Target, a putative pterin-4-alpha-carbinolamine dehydratase from Pseudomonadota: MISKLTASERQAALAALPLWAEIPDRDAIHRSLRFKDFNAAFAFMTRVALMAEKMDHHPEWSNVYNRVDITLSTHDAGGLSERDLALAQFIDAAAPE

Starting binder, a 121-residue nanobody (VHH): EVQLVESGGGLVQAGGSLRLSCAASGRTSSLLTMGWFRQAPGKERTFVARIWVKPGITYYADSVKGRFTISRDNAKNTVYLQMNSLKPEDTAIYYCAAEDIRYLNGEPVYWGQGTQVTVSS

The site is a mostly helical surface of the target. In the starting model, the nanobody's CDR2 covers target Glu9, Ala12, Ala16, Glu82 and Leu85, its CDR3 lies against Met51, Met55 and Phe90, and both loops share target Ala86 and Gln89 with CDR1. Numbering runs sequentially along each chain and follows no antibody scheme.

All structures and effects on binding described here are computed, not measured. Each mutant is compared with the parent, meaning the best design up to that point.

## Mutant 1: Y59F and L104E

With Y59F in CDR2 and L104E in CDR3, predicted affinity is essentially unchanged. Phe59 keeps the tyrosine's packing against target Glu9 and Glu82 and also reaches Leu5, which suggests that the hydroxyl is dispensable. Glu104 lies against target Met51, Met55 and Ala86 as the leucine did, perhaps using the nonpolar stem of its side chain. Binder Leu32 loses touch with target Ala86, and neither swap is kept.

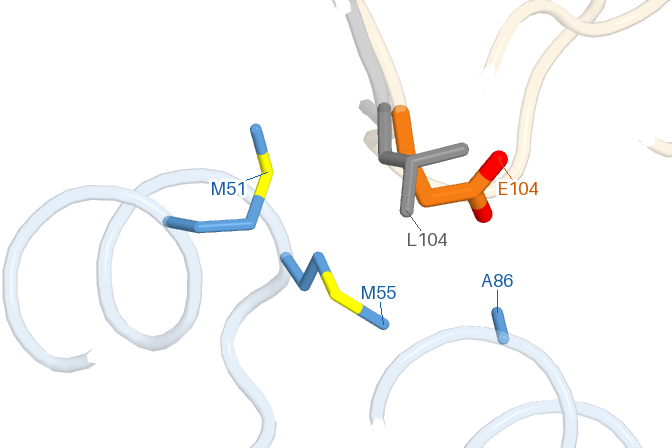
L104E beside target Met51, Met55 and Ala86, with the old side chain in gray, the new one in orange and target residues in blue. Each close-up shows one of several predicted models, with close polar atoms joined by dashes; the discussion ignores those that don't recur across predictions.

## Mutant 2: I57V

The CDR2 swap I57V ranks far worse. Ile57 packs against target Glu9 in the parent, whereas the valine mutant cannot be placed reliably on the target. Valine is only one carbon smaller, so reach may matter here, but that contact hardly explains so large a drop. Ile57 stays.

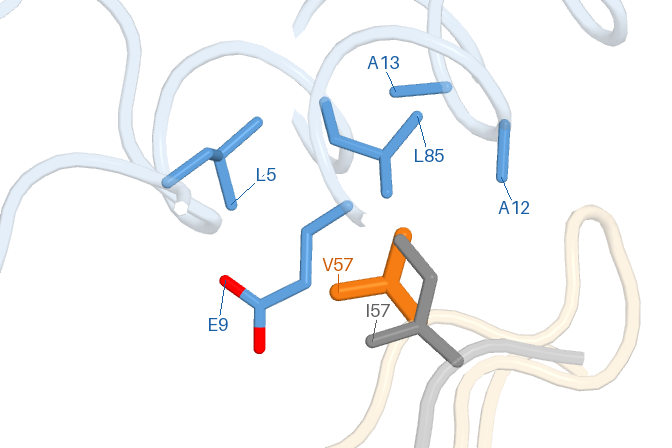
I57V with target Leu5, Glu9, Ala12, Ala13 and Leu85.

## Mutant 3: I101L and L104P

Combining I101L and L104P in CDR3 gives a mutant that ranks about level with the parent. Leu101 takes over the isoleucine's packing on target Gln89 and Phe90, as might be expected of an isomer. Pro104 still meets target Met51 and Met55 but misses Ala86. Elsewhere, binder Pro55 picks up target Ala13 while binder Leu32 loses Ala86. These small changes may cancel, and the parent is retained.

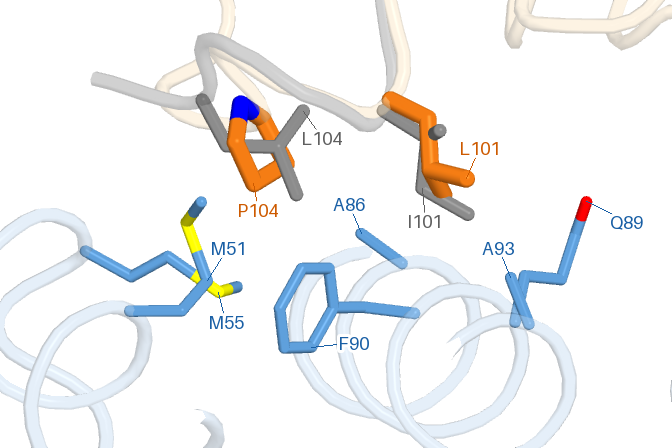
I101L and L104P among target Met51, Met55, Ala86, Gln89, Phe90 and Ala93.

## Mutant 4: Y59W

Y59W sharply decreases predicted affinity. The parent's Tyr59 rests against target Glu9 and Glu82, but with tryptophan there is no dependable model of the complex. Since phenylalanine is tolerated in mutant 1, the likelier problem is the bulk of the indole rather than the missing hydroxyl. The swap is dropped.

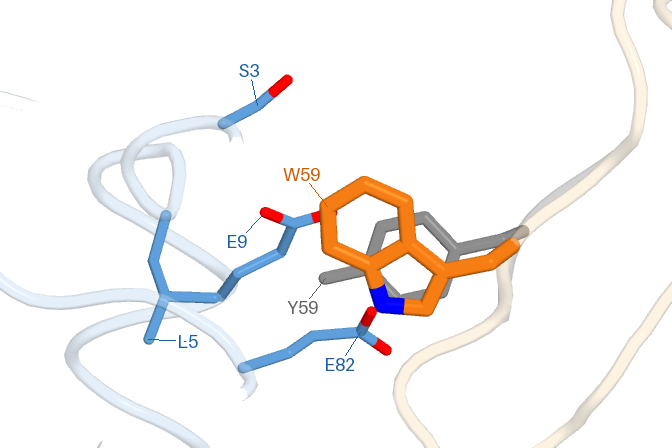
Y59W near target Ser3, Leu5, Glu9 and Glu82.

## Mutant 5: W52H, K54I and L104E

This mutant carries W52H and K54I in CDR2 along with L104E, and it ranks far below the parent. Binder Trp52 normally hydrogen bonds to target Glu82 and packs across Glu82, Leu85 and Ala86, while binder Lys54 makes a backbone hydrogen bond with target Gln89. The mutant's binding mode is too uncertain to read. L104E is tolerated in mutant 1, so suspicion falls on the CDR2 pair, particularly a histidine that offers much less surface than tryptophan. None of the swaps is kept.

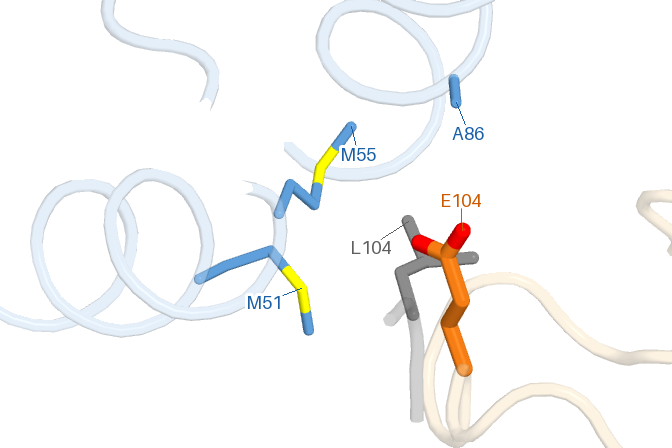
L104E against target Met51, Met55 and Ala86.

## Mutant 6: R50N

With R50N in CDR2, predicted affinity decreases steeply. Arg50 forms a salt bridge with target Glu82, and the asparagine mutant finds no convincing position on the target. Asparagine is both shorter and neutral, so loss of the ion pair is the natural explanation. The parent stands.

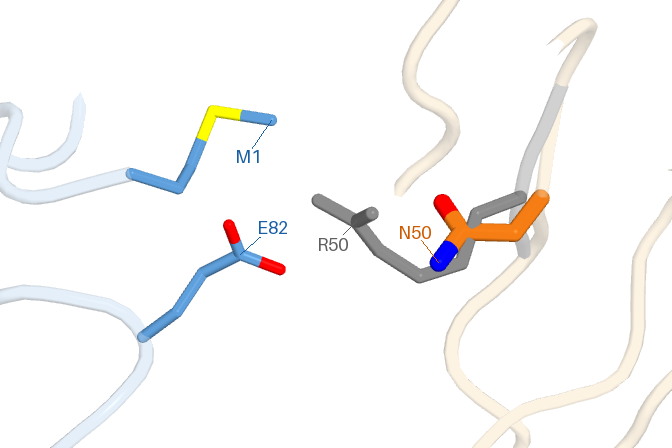
R50N, laid onto the parent's pose, with target Met1 and Glu82.

## Mutant 7: W52Y, P55V and V109N

W52Y and P55V in CDR2, together with V109N in CDR3, rank much worse. In the parent, Trp52 bonds to target Glu82 and covers Leu85 and Ala86, Pro55 sits on target Ala12 and Ala16, and Val109 has no consistent contact. No reliable complex emerges for the mutant. Tyrosine may be unable to match the indole's shape and hydrogen bond geometry, though the three swaps cannot be separated. All are discarded.

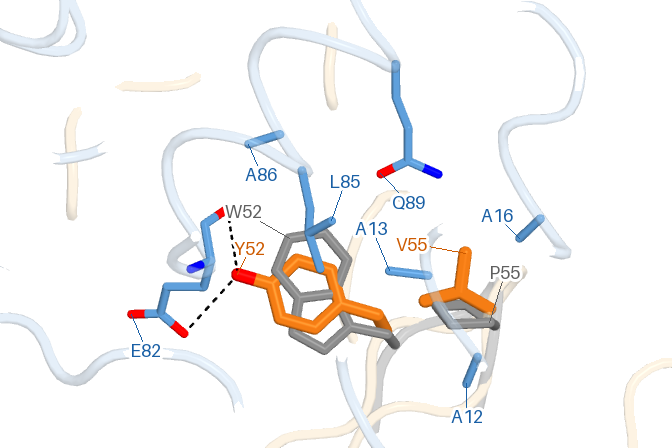
W52Y and P55V facing target Ala12, Ala13, Ala16, Glu82, Leu85, Ala86 and Gln89.

## Mutant 8: K54G, P55I and E107D

Predicted affinity shows a large decrease when K54G and P55I in CDR2 are joined by E107D in CDR3. Binder Lys54 supplies the backbone bond to target Gln89 and Pro55 touches target Ala12 and Ala16, while Glu107 makes no steady contact. The mutant's placement is uncertain. Adding a glycine and removing the adjacent proline could make the loop too flexible, but no single swap can be blamed. The parent carries on.

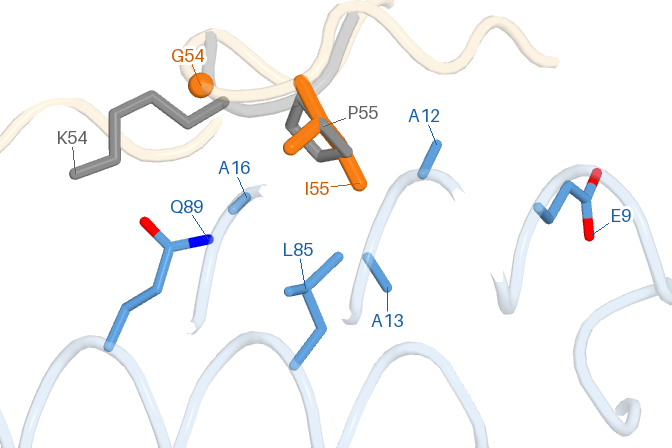
K54G and P55I, laid onto the parent's pose, near target Glu9, Ala12, Ala13, Ala16, Leu85 and Gln89.

## Mutant 9: W52A, P55R and Y59H

Three CDR2 swaps, W52A, P55R and Y59H, leave the design ranking far worse, with no trustworthy arrangement on the target. Alanine removes the indole that covers target Glu82, Leu85 and Ala86. Arginine puts a long, charged side chain where proline meets target Ala12 and Ala16, and histidine shrinks the ring beside target Glu9 and Glu82. Any of these could contribute, and none is retained.

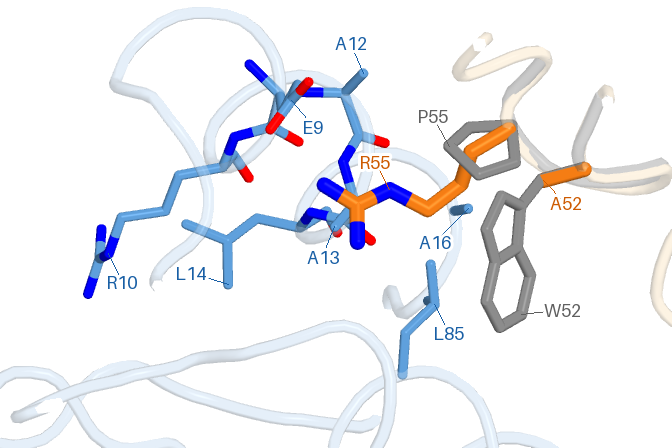
W52A and P55R, laid onto the parent's pose, with target residues including Glu9, Ala12, Ala13, Ala16 and Leu85.

## Mutant 10: L104Y

L104Y on its own increases predicted affinity. Leu104 packs on target Met51, Met55 and Ala86, whereas Tyr104 keeps Met55 and Ala86 and gives up Met51. The contacts alone therefore do not explain the gain, although a flat aromatic ring often pairs well with methionine and may fit this surface more closely. This mutant becomes the parent.

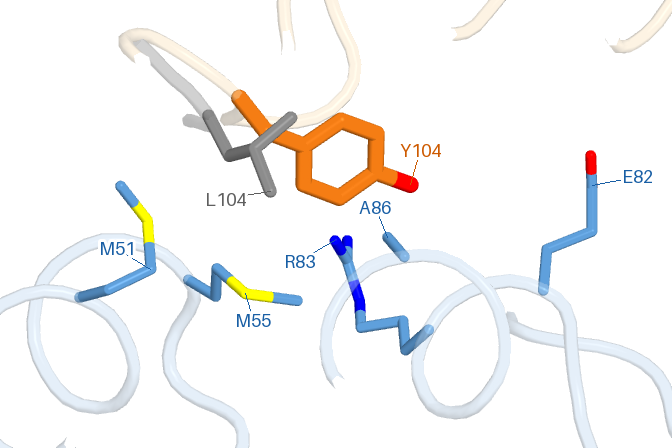
L104Y with target Met51, Met55, Glu82, Arg83 and Ala86.

## Mutant 11: R50S

R50S ranks far worse than the new parent. The salt bridge from Arg50 to target Glu82 is beyond a small, neutral serine, and the model no longer settles on a credible complex. Taken with R50N, this suggests that the position needs length and positive charge, with polarity alone being insufficient. Arg50 is retained.

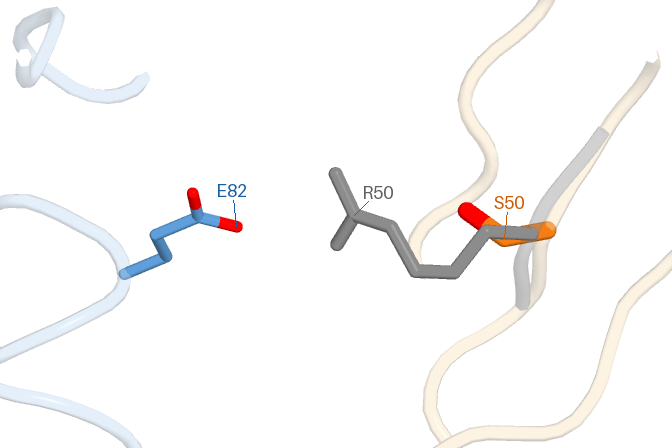
R50S opposite target Glu82.

## Mutant 12: P55I, I101F and R102H

With P55I in CDR2 and I101F and R102H in CDR3, the mutant ranks better. In the current parent, Pro55 touches target Ala12, Ala13 and Ala16, and Ile55 extends that packing to Leu85. Phe101 keeps target Gln89 and Phe90 and adds Ala93. Where Arg102 only grazes target Met51, His102 makes a backbone hydrogen bond with the target's Lys54. Meanwhile, the binder's own Lys54 loses its backbone bond to target Gln89.

Alanines leave room on a helix face, which larger nonpolar side chains plausibly fill, but the credit belongs to the three swaps jointly. The result also shows that P55I, seen in mutant 8, is acceptable in a different context. All three go into the parent.

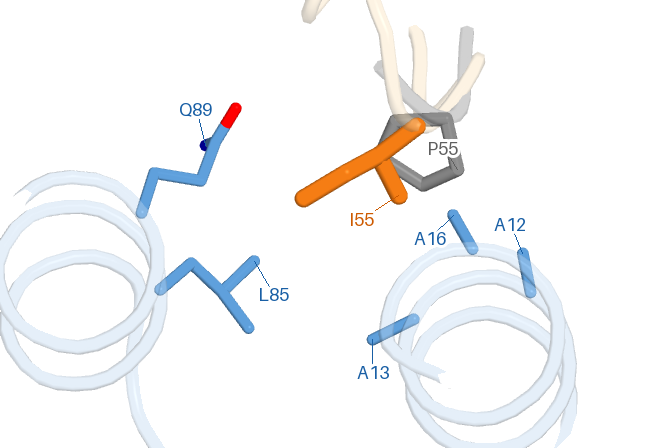
P55I against target Ala12, Ala13, Ala16, Leu85 and Gln89.

## Mutant 13: L32T, R50K and F101I

Predicted affinity decreases for the combination of L32T in CDR1, R50K and the reversion F101I. Leu32 packs on target Ala86 and Gln89, but Thr32 only brushes Gln89. Ile101 holds target Gln89 and Phe90 while losing Ala93. Lys50 preserves the salt bridge to target Glu82, so the reduced packing at binder positions 32 and 101 looks the more likely cause. The set is not adopted.

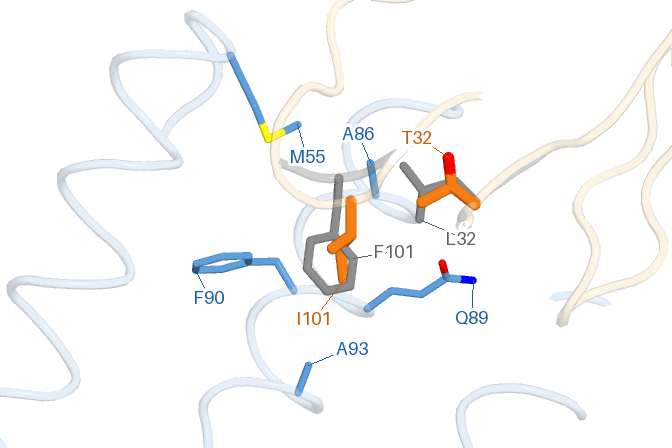
L32T and F101I near target Met55, Ala86, Gln89, Phe90 and Ala93.

## Mutant 14: I57L and F101Y

I57L with F101Y makes no appreciable difference to the ranking. Leu57 packs on target Glu9 as isoleucine does, consistent with this position needing more reach than valine offers. Tyr101 keeps target Gln89 and Phe90 but loses Ala93. Around them, binder Tyr59 gains a hydrogen bond to target Glu9, Ile55 trades target Ala12 for Gln89, and Tyr104 loses target Met55. The gains and losses seem to balance, and the parent is unchanged.

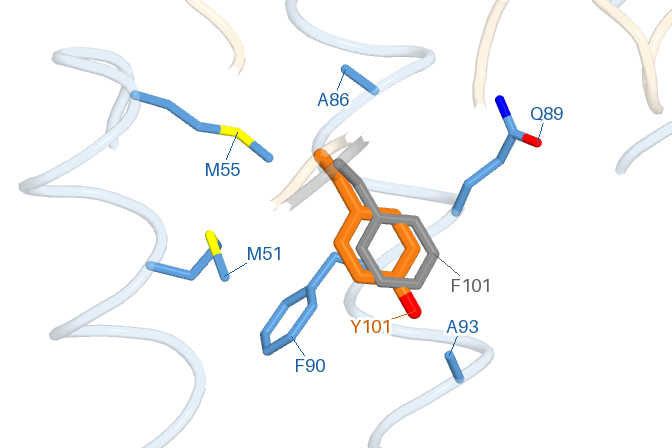
F101Y with target Met51, Met55, Ala86, Gln89, Phe90 and Ala93.

## Mutant 15: R50K and V109A

Pairing R50K with V109A increases predicted affinity. Lysine forms the salt bridge to target Glu82 just as arginine does, and neither valine nor alanine at binder position 109 touches the target consistently. The contacts leave the gain unexplained: it could reflect a better-placed charge, an indirect effect on CDR3, or both. It does support the view that R50K is not the main problem in mutant 13. Both swaps are carried forward.

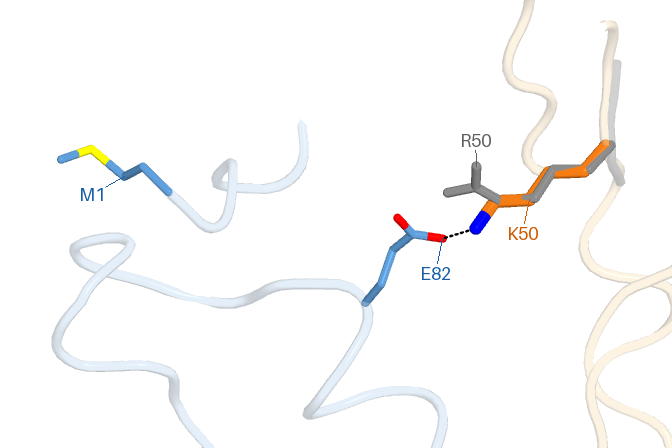
R50K beside target Met1 and Glu82.

## Mutant 16: Y59P and F101W

The mutant with Y59P and F101W ranks worse. Trp101 keeps the phenylalanine's contacts with target Gln89, Phe90 and Ala93 and adds Met51, while binder Ile55 shifts from target Ala12 to Gln89. Pro59, however, scarcely reaches target Glu9 and Glu82, against which the tyrosine packs. Losing that ring, and perhaps disturbing the backbone, may outweigh anything the tryptophan adds, though Trp101 is not tested alone. Neither swap is kept.

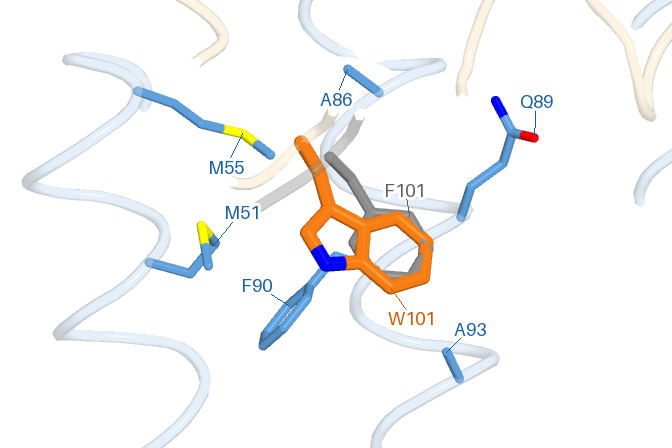
F101W among target Met51, Met55, Ala86, Gln89, Phe90 and Ala93.

## The resulting design

The best design overall is mutant 15: EVQLVESGGGLVQAGGSLRLSCAASGRTSSLLTMGWFRQAPGKERTFVAKIWVKIGITYYADSVKGRFTISRDNAKNTVYLQMNSLKPEDTAIYYCAAEDFHYYNGEPAYWGQGTQVTVSS

It carries R50K, P55I, I101F, R102H, L104Y and V109A. It ranks far better than the starting nanobody, and its interface is predicted with confidence.

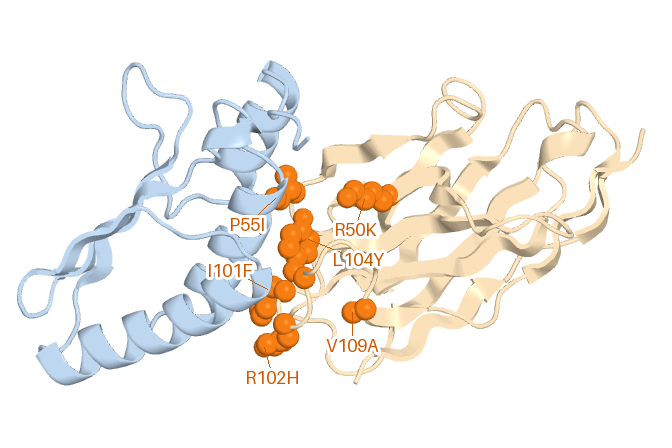
The whole final complex, with the target in pale blue, the binder in pale orange and side chains that differ from the start as orange spheres.

## What this target wants

The predictions favor a CDR2 built around target Glu82. Binder position 50 needs a long, positively charged side chain, lysine or arginine, for the salt bridge. Trp52 hydrogen bonds to the same glutamate while covering target Leu85 and Ala86. Every mutant lacking this tryptophan ranks far worse, although each also carries other swaps. Next to target Glu9, the models prefer isoleucine or leucine at binder position 57 and a tyrosine or phenylalanine ring at 59.

Over the rest of the site, they mostly favor nonpolar packing. Binder Ile55 covers target Ala12, Ala13, Ala16 and Leu85, and binder Leu32 covers Ala86 and Gln89. In CDR3, Phe101 spans target Gln89, Phe90 and Ala93, and Tyr104 rests on target Met55, Arg83 and Ala86. Binder His102 adds a backbone hydrogen bond with target Lys54, though its separate value is unknown.

The clearest things to avoid, each predicted to be very costly as a single swap, are a short neutral residue at binder position 50, valine at 57 and tryptophan at 59. Combined swaps also argue, less directly, against replacing Trp52, shrinking Leu32 or Phe101, and putting proline at 59.